Designing a minibinder for a halobacterial HMA domain

The surface this binder covers is an acidic stretch of helix and neighbouring loops on an HMA domain-containing protein from Halobacteria. Aspartates and a glutamate lie around a small nonpolar patch of alanines and a leucine.

Target sequence: MSTSNRDETDTTVTVMVIPRECLQARMERKTISVTGMSCNGCEQNVETALRNLDDVNRIEADHEADTVDVVLEDGVSDDDVNAAIEQAGYDVVA

Starting binder, 88 residues: SPPMLFSVADYKLVFEAARLARRQGLSVEEAIRRLRRVGNGAARLAIEMLRERARSGLSDRHAIQQTFNYFFQNYLAARRAARRARRQ

The two are predicted to dock like this:
Amino acid sequence: MSTSNRDETDTTVTVMVIPRECLQARMERKTISVTGMSCNGCEQNVETALRNLDDVNRIEADHEADTVDVVLEDGVSDDDVNAAIEQAGYDVVA
Amino acid sequence: SPPMLFSVADYKLVFEAARLARRQGLSVEEAIRRLRRVGNGAARLAIEMLRERARSGLSDRHAIQQTFNYFFQNYLAARRAARRARRQ
């Protein structure tokens, strides 16, 4: 038995409904200090790991500065971001 | 949608324990003790994986890294599945 709602159009006519302040979801820019990146290949590994997260945008790893810049949507935890960097094999500096 | 093997929360408890073991440079035996304290089915699987990887000749560091990677990836997959279910 299938639900009749399956065939409803998925096109949302909805203008983003903005809670309270009538603004779009906030995007938070963060700079994360990361050690162990030594080359452009390391930057790509970190960027790939972060692209596997939901709601992480504009990822820029810089091995010369030991930083990763990201834009996060609401609902992305810092722990998930840090874990993704560590899964790639690098260390986040507290 | 098919059920995940473990819950989002169970995967999270396990990958966080493995992540801490990685950061602390623990041996496989120490990591197993930490995972026993988690006490769920996902932790029992993680212990089995650590033992198998150590038996296969991986260093303790690599065995722990691979176990952390496995459970983190499954946590992300479970989280995506939960998000899709809520949208429908």

The binder meets this surface with its first and fourth helices. All structures and effects described here come from computation, not from experiment. Each round changes the parent, meaning the best design so far, and is compared with it. Residues belong to the binder unless marked as the target's.

Round 1: what do F72D, Y75R and L76Y do in helix 4? Prediction: the variant comes out far behind. In the parent, F72 rests on target A83, A84 and Q87, Y75 hydrogen-bonds to target D80, and L76 touches target L53. The variant has no reliable bound structure. A charge on the alanines is plausibly costly, but the changes cannot be separated.

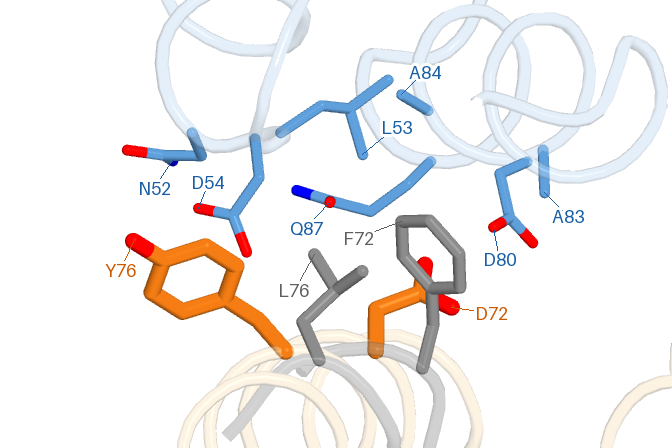
F72D and L76Y on the parent's pose, with old side chains gray, new ones orange, and target residues including L53, A83 and A84 blue. In every panel, a dashed line is a polar contact in that particular model; a bond that most other predictions lack is treated as absent in the text.

Round 2: how does R19Y fare in helix 1? Prediction: it is strongly disfavored. R19 lies against target A83 and forms a salt bridge with target E86. Neutral tyrosine cannot supply that charge pairing, which may be why the binder can no longer be placed with confidence.

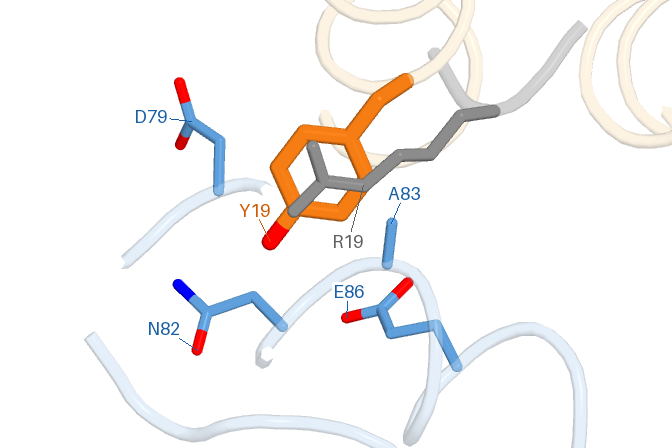
R19Y beside target D79, A83 and E86.

Round 3: what about R19K with Q65T? Prediction: computed affinity falls sharply, and the binding mode becomes uncertain. Lysine keeps the charge of R19 but lacks its broad hydrogen-bonding tip. In helix 4, threonine may be too short to reach the backbone of target E86 as Q65 does. Either could be responsible.

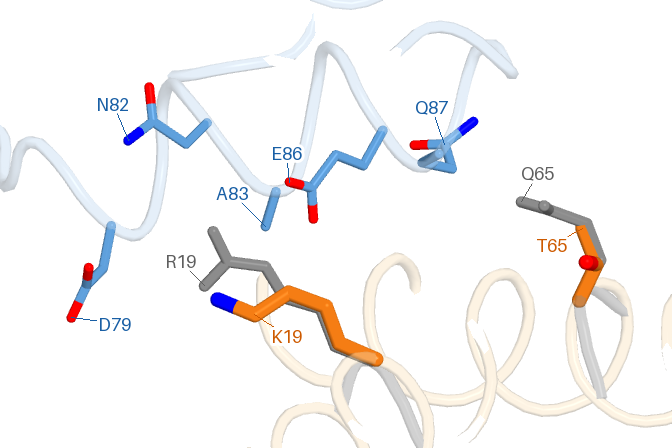
R19K and Q65T on the parent's pose, near target E86 and Q87.

Round 4: what happens with F15I and R19L? Prediction: the pair is highly deleterious. F15 only grazes target D80 and A83, so the loss of R19's salt bridge is the likelier cause, though there is no dependable model to inspect.

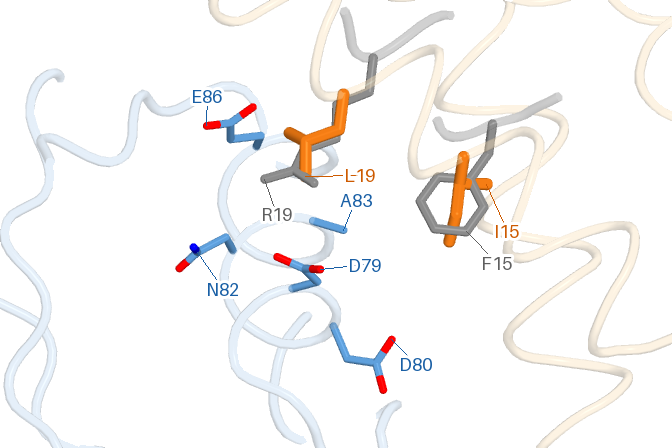
F15I and R19L near target D80, A83 and E86.

Round 5: how do L5P and F6Y, in the opening loop, compare? Prediction: they come out ahead and join the parent. Neither position holds a lasting contact with the target before or after, so the contacts do not explain the gain.

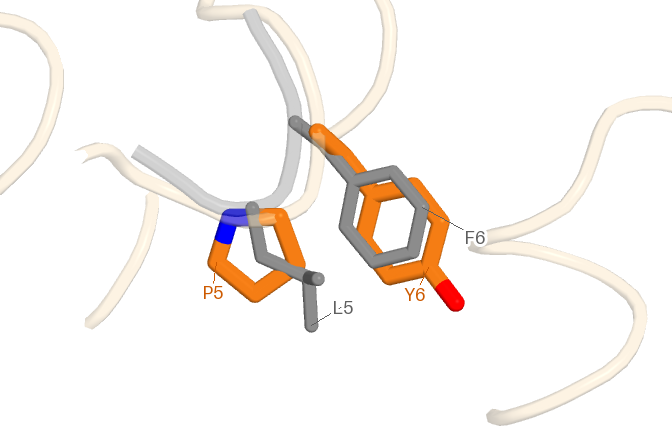
L5P and F6Y, with no target residue close enough to show.

Round 6: what does F68D do in helix 4? Prediction: modelled binding is severely impaired, with no settled pose. The F68 ring covers target A83, E86 and Q87. Aspartate probably gives up that packing while repelling the target's glutamate.

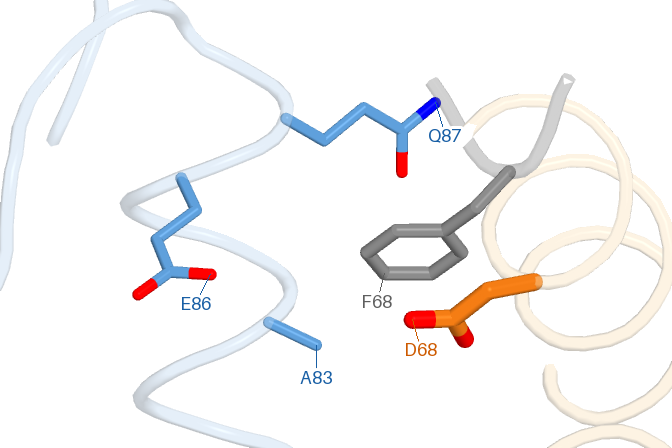
F68D facing target A83, E86 and Q87.

Round 7: how does R19K fare alongside R83Q? Prediction: the design falls far behind. In this parent, R19 pairs with target D79 and E86, and R83, late in helix 4, with target D54 and D55. The new contacts are uncertain, but charge pairing may suffer at both ends of the site.

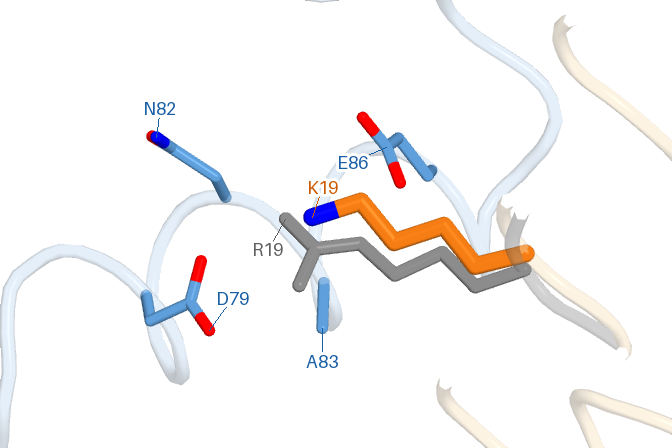
R19K on the parent's pose, near target D79 and E86.

Round 8: what follows from R22E in helix 1? Prediction: the calculation strongly disfavors it. R22 touches target E86, hydrogen-bonds to the backbone of target Y90 and forms a salt bridge with target D91. Reversing the charge likely turns attraction into repulsion, and no convincing complex emerges.

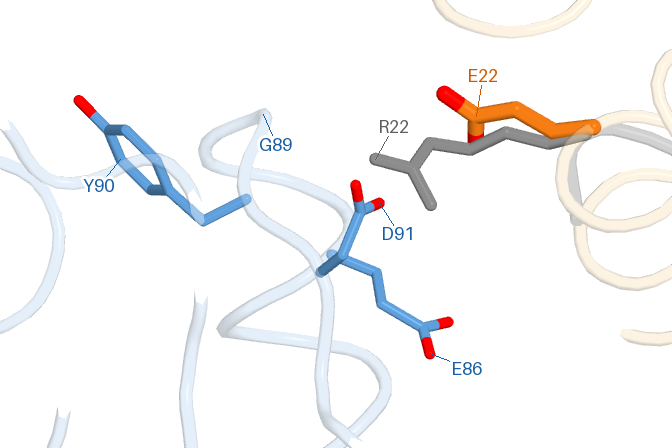
R22E on the parent's pose, near target E86, Y90 and D91.

Round 9: what about R22F with Y75R? Prediction: expected affinity drops steeply. Phenylalanine cannot reproduce the polar contacts of R22, and the tyrosine that bonds to target D80 is replaced too. With both changed and the pose unresolved, neither can be singled out.

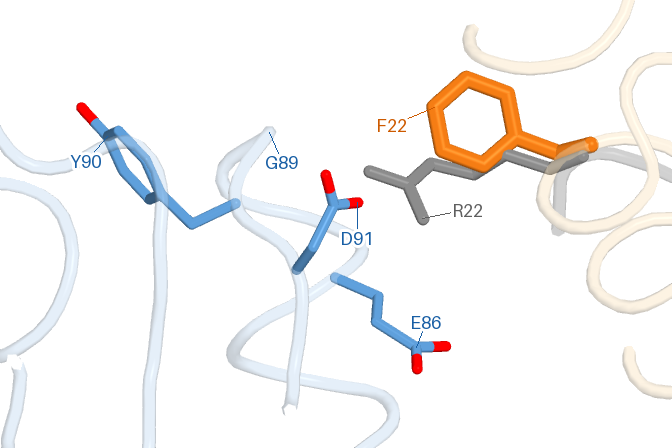
R22F on the parent's pose, beside target Y90 and D91.

Round 10: how do R19Q, Y75M and R80I act together? Prediction: they are strongly deleterious, leaving no trustworthy pose. The side chains that pair with target D79 and E86 (R19), D80 (Y75) and D54 (R80) all go, and the loss of positive charge probably suits this acidic surface poorly.

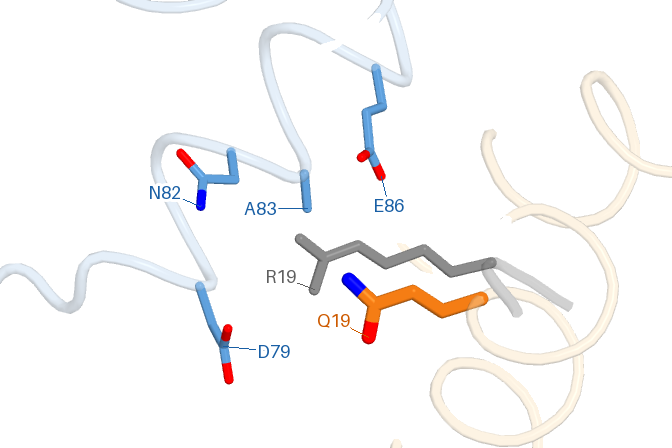
R19Q near target D79, A83 and E86.

Round 11: what does R80V do alone? Prediction: it impairs modelled binding. From helix 4, R80 reaches the backbone of target N52 and the carboxylate of target D54. Short, nonpolar valine keeps no regular contact, and new packing of F15 against target A83 apparently does not compensate.

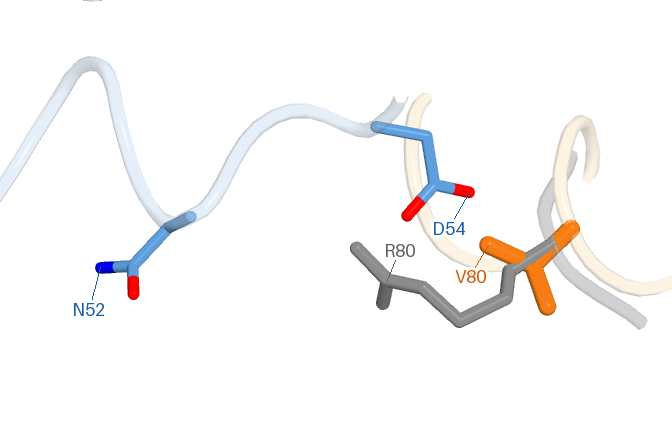
R80V near target N52 and D54.

Round 12: how do F72I and Y75R fare? Prediction: the variant trails the parent by a wide margin and cannot be reliably positioned. Isoleucine may cover target A83 and A84 less well than a ring, but losing the Y75 hydrogen bond to target D80 could matter as much.

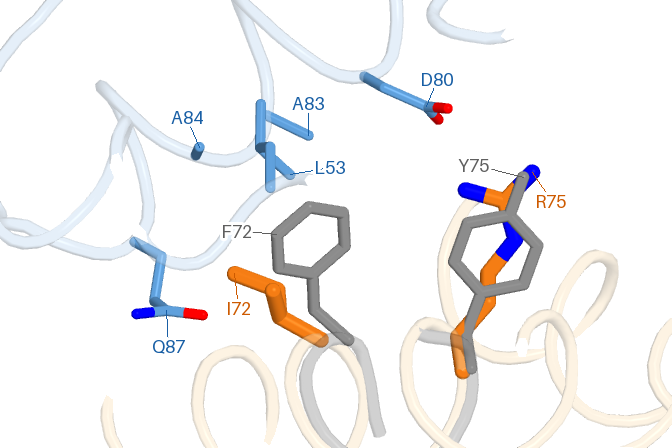
F72I and Y75R on the parent's pose, near target D80, A83 and A84.

Round 13: what happens with N69Q in helix 4? Prediction: computed affinity rises, and the change is carried forward. N69 sits against target Q87, whereas the longer glutamine only brushes it in this model, so the contacts offer no clear reason.

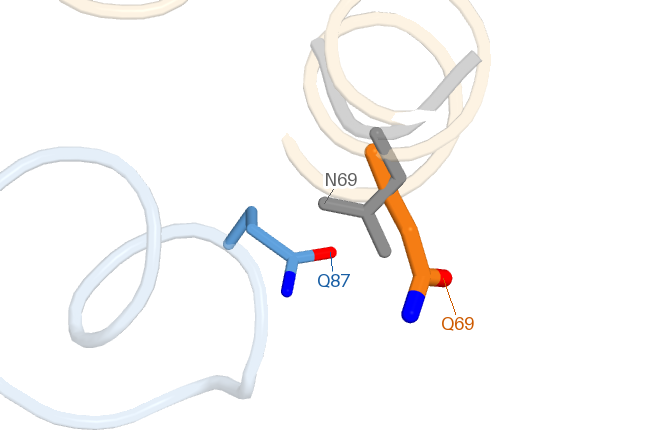
N69Q beside target Q87.

Round 14: what about Q73R, a turn further along? Prediction: it is neutral, and the parent stays. Q73 hydrogen-bonds to target N52 and Q87, while arginine just skims the latter. Those bonds may contribute little, or the added charge may offset their loss.

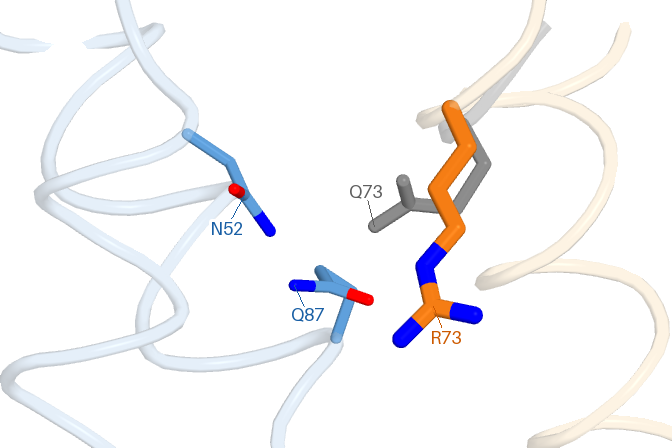
Q73R near target N52 and Q87.

Round 15: how does F72W compare? Prediction: it comes out about level and is not kept. The larger ring still covers target A83, A84 and Q87 and extends to target L53 and D80. Meanwhile, Y75 loses its packing against target D80, perhaps cancelling the gain.

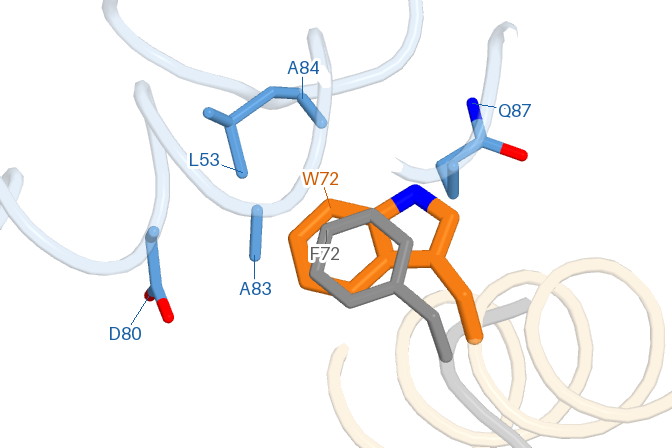
F72W among target L53, D80, A83, A84 and Q87.

Round 16: what do R19Y and L76V do together? Prediction: the calculation puts them far behind. Y19 hydrogen-bonds to target E86 but cannot replace the salt bridges to target D79 and E86. The smaller V76 keeps contact with target N52 and loses target L53. R22 and R79 find new salt bridges, while R22, Q65 and Q73 lose hydrogen bonds, suggesting a shifted interface.

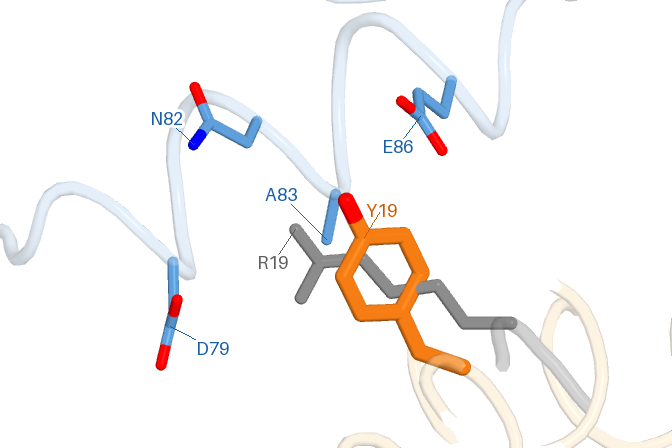
R19Y with target D79, N82, A83 and E86.

Round 17: how do E16L, R22Q and F68Y fare? Prediction: modelled binding weakens greatly. L16 replaces a like-charge encounter with target D79 by packing, and Y68 hydrogen-bonds to target E86 but stops covering target Q87. Q22 lets go of target Y90 and D91, and R19 loses target D79 and A83. The losses seem to outweigh any relief from repulsion.

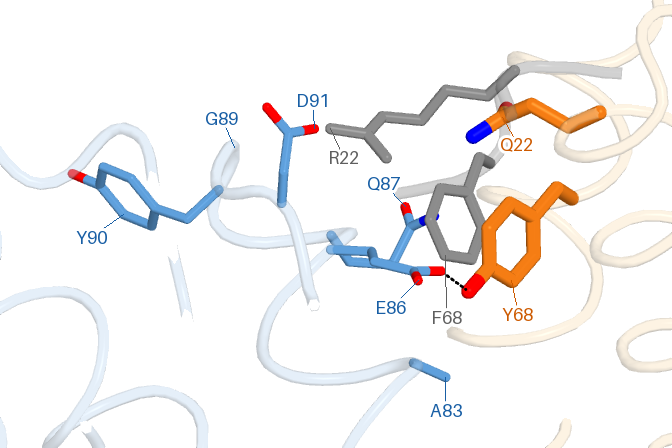
F68Y and R22Q near target A83, E86 and D91.

Round 18: what comes of V14A, L76I and R79Q? Prediction: the set is beneficial and becomes the parent. Position 14, in helix 1, has no stable target contact either way. I76 keeps target L53 but loses target N52, Q79 gives up the salt bridge to target D80, and R83 loses its link to target D55. These contacts do not account for the gain, and no single change can take the credit.

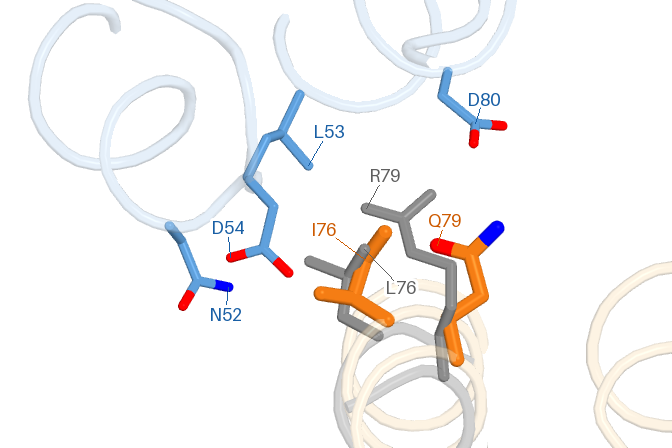
L76I and R79Q near target N52, L53 and D80.

Round 19: what does R23Y do in helix 1? Prediction: expected affinity is about unchanged, so the parent stays. The salt bridge to target E86 disappears, and tyrosine makes no lasting contact. That glutamate also pairs with R19, which may make R23 dispensable.

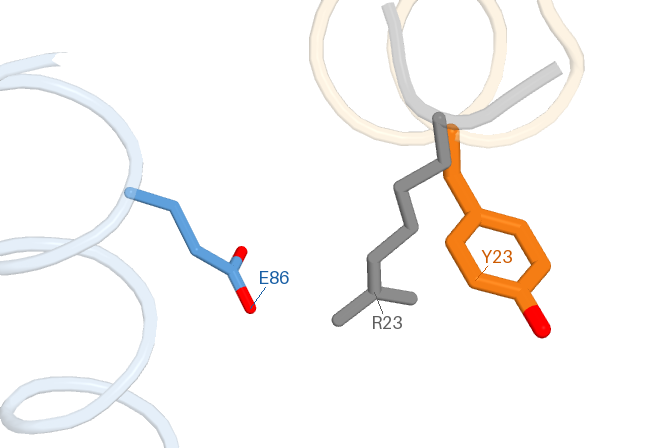
R23Y near target E86.

The best design is the one from round 18, carrying L5P, F6Y, V14A, N69Q, L76I and R79Q. It comes out far ahead of the start in the prediction.

Final binder: SPPMPYSVADYKLAFEAARLARRQGLSVEEAIRRLRRVGNGAARLAIEMLRERARSGLSDRHAIQQTFQYFFQNYIAAQRAARRARRQ

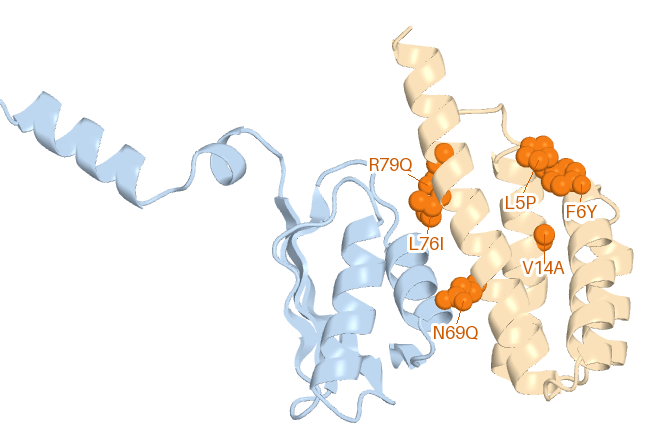
The final complex, with the target pale blue, the binder pale orange and the changed side chains as orange spheres.

Against this target, the predictions favor a nonpolar centre flanked by arginines. In the centre, F68 and F72 cover the target's surface around A83 and Q87, with tryptophan tolerated at 72. Leucine or isoleucine at 76 reaches target L53. Q65 and Y75 add hydrogen bonds, though neither is tested alone. The calculation also prefers glutamine at 69, the P5 and Y6 pair, and A14, I76 and Q79 as a set, for reasons the contacts leave open.

Around that centre, the predictions favor arginine at 19 for target D79 and E86, at 22 for target Y90 and D91, and at 80 for target N52 and D54. The salt bridges from positions 23 and 79 appear expendable. The changes to avoid, by the same predictions, are putting acidic side chains against this surface and trading R19, R22 or R80 for uncharged residues.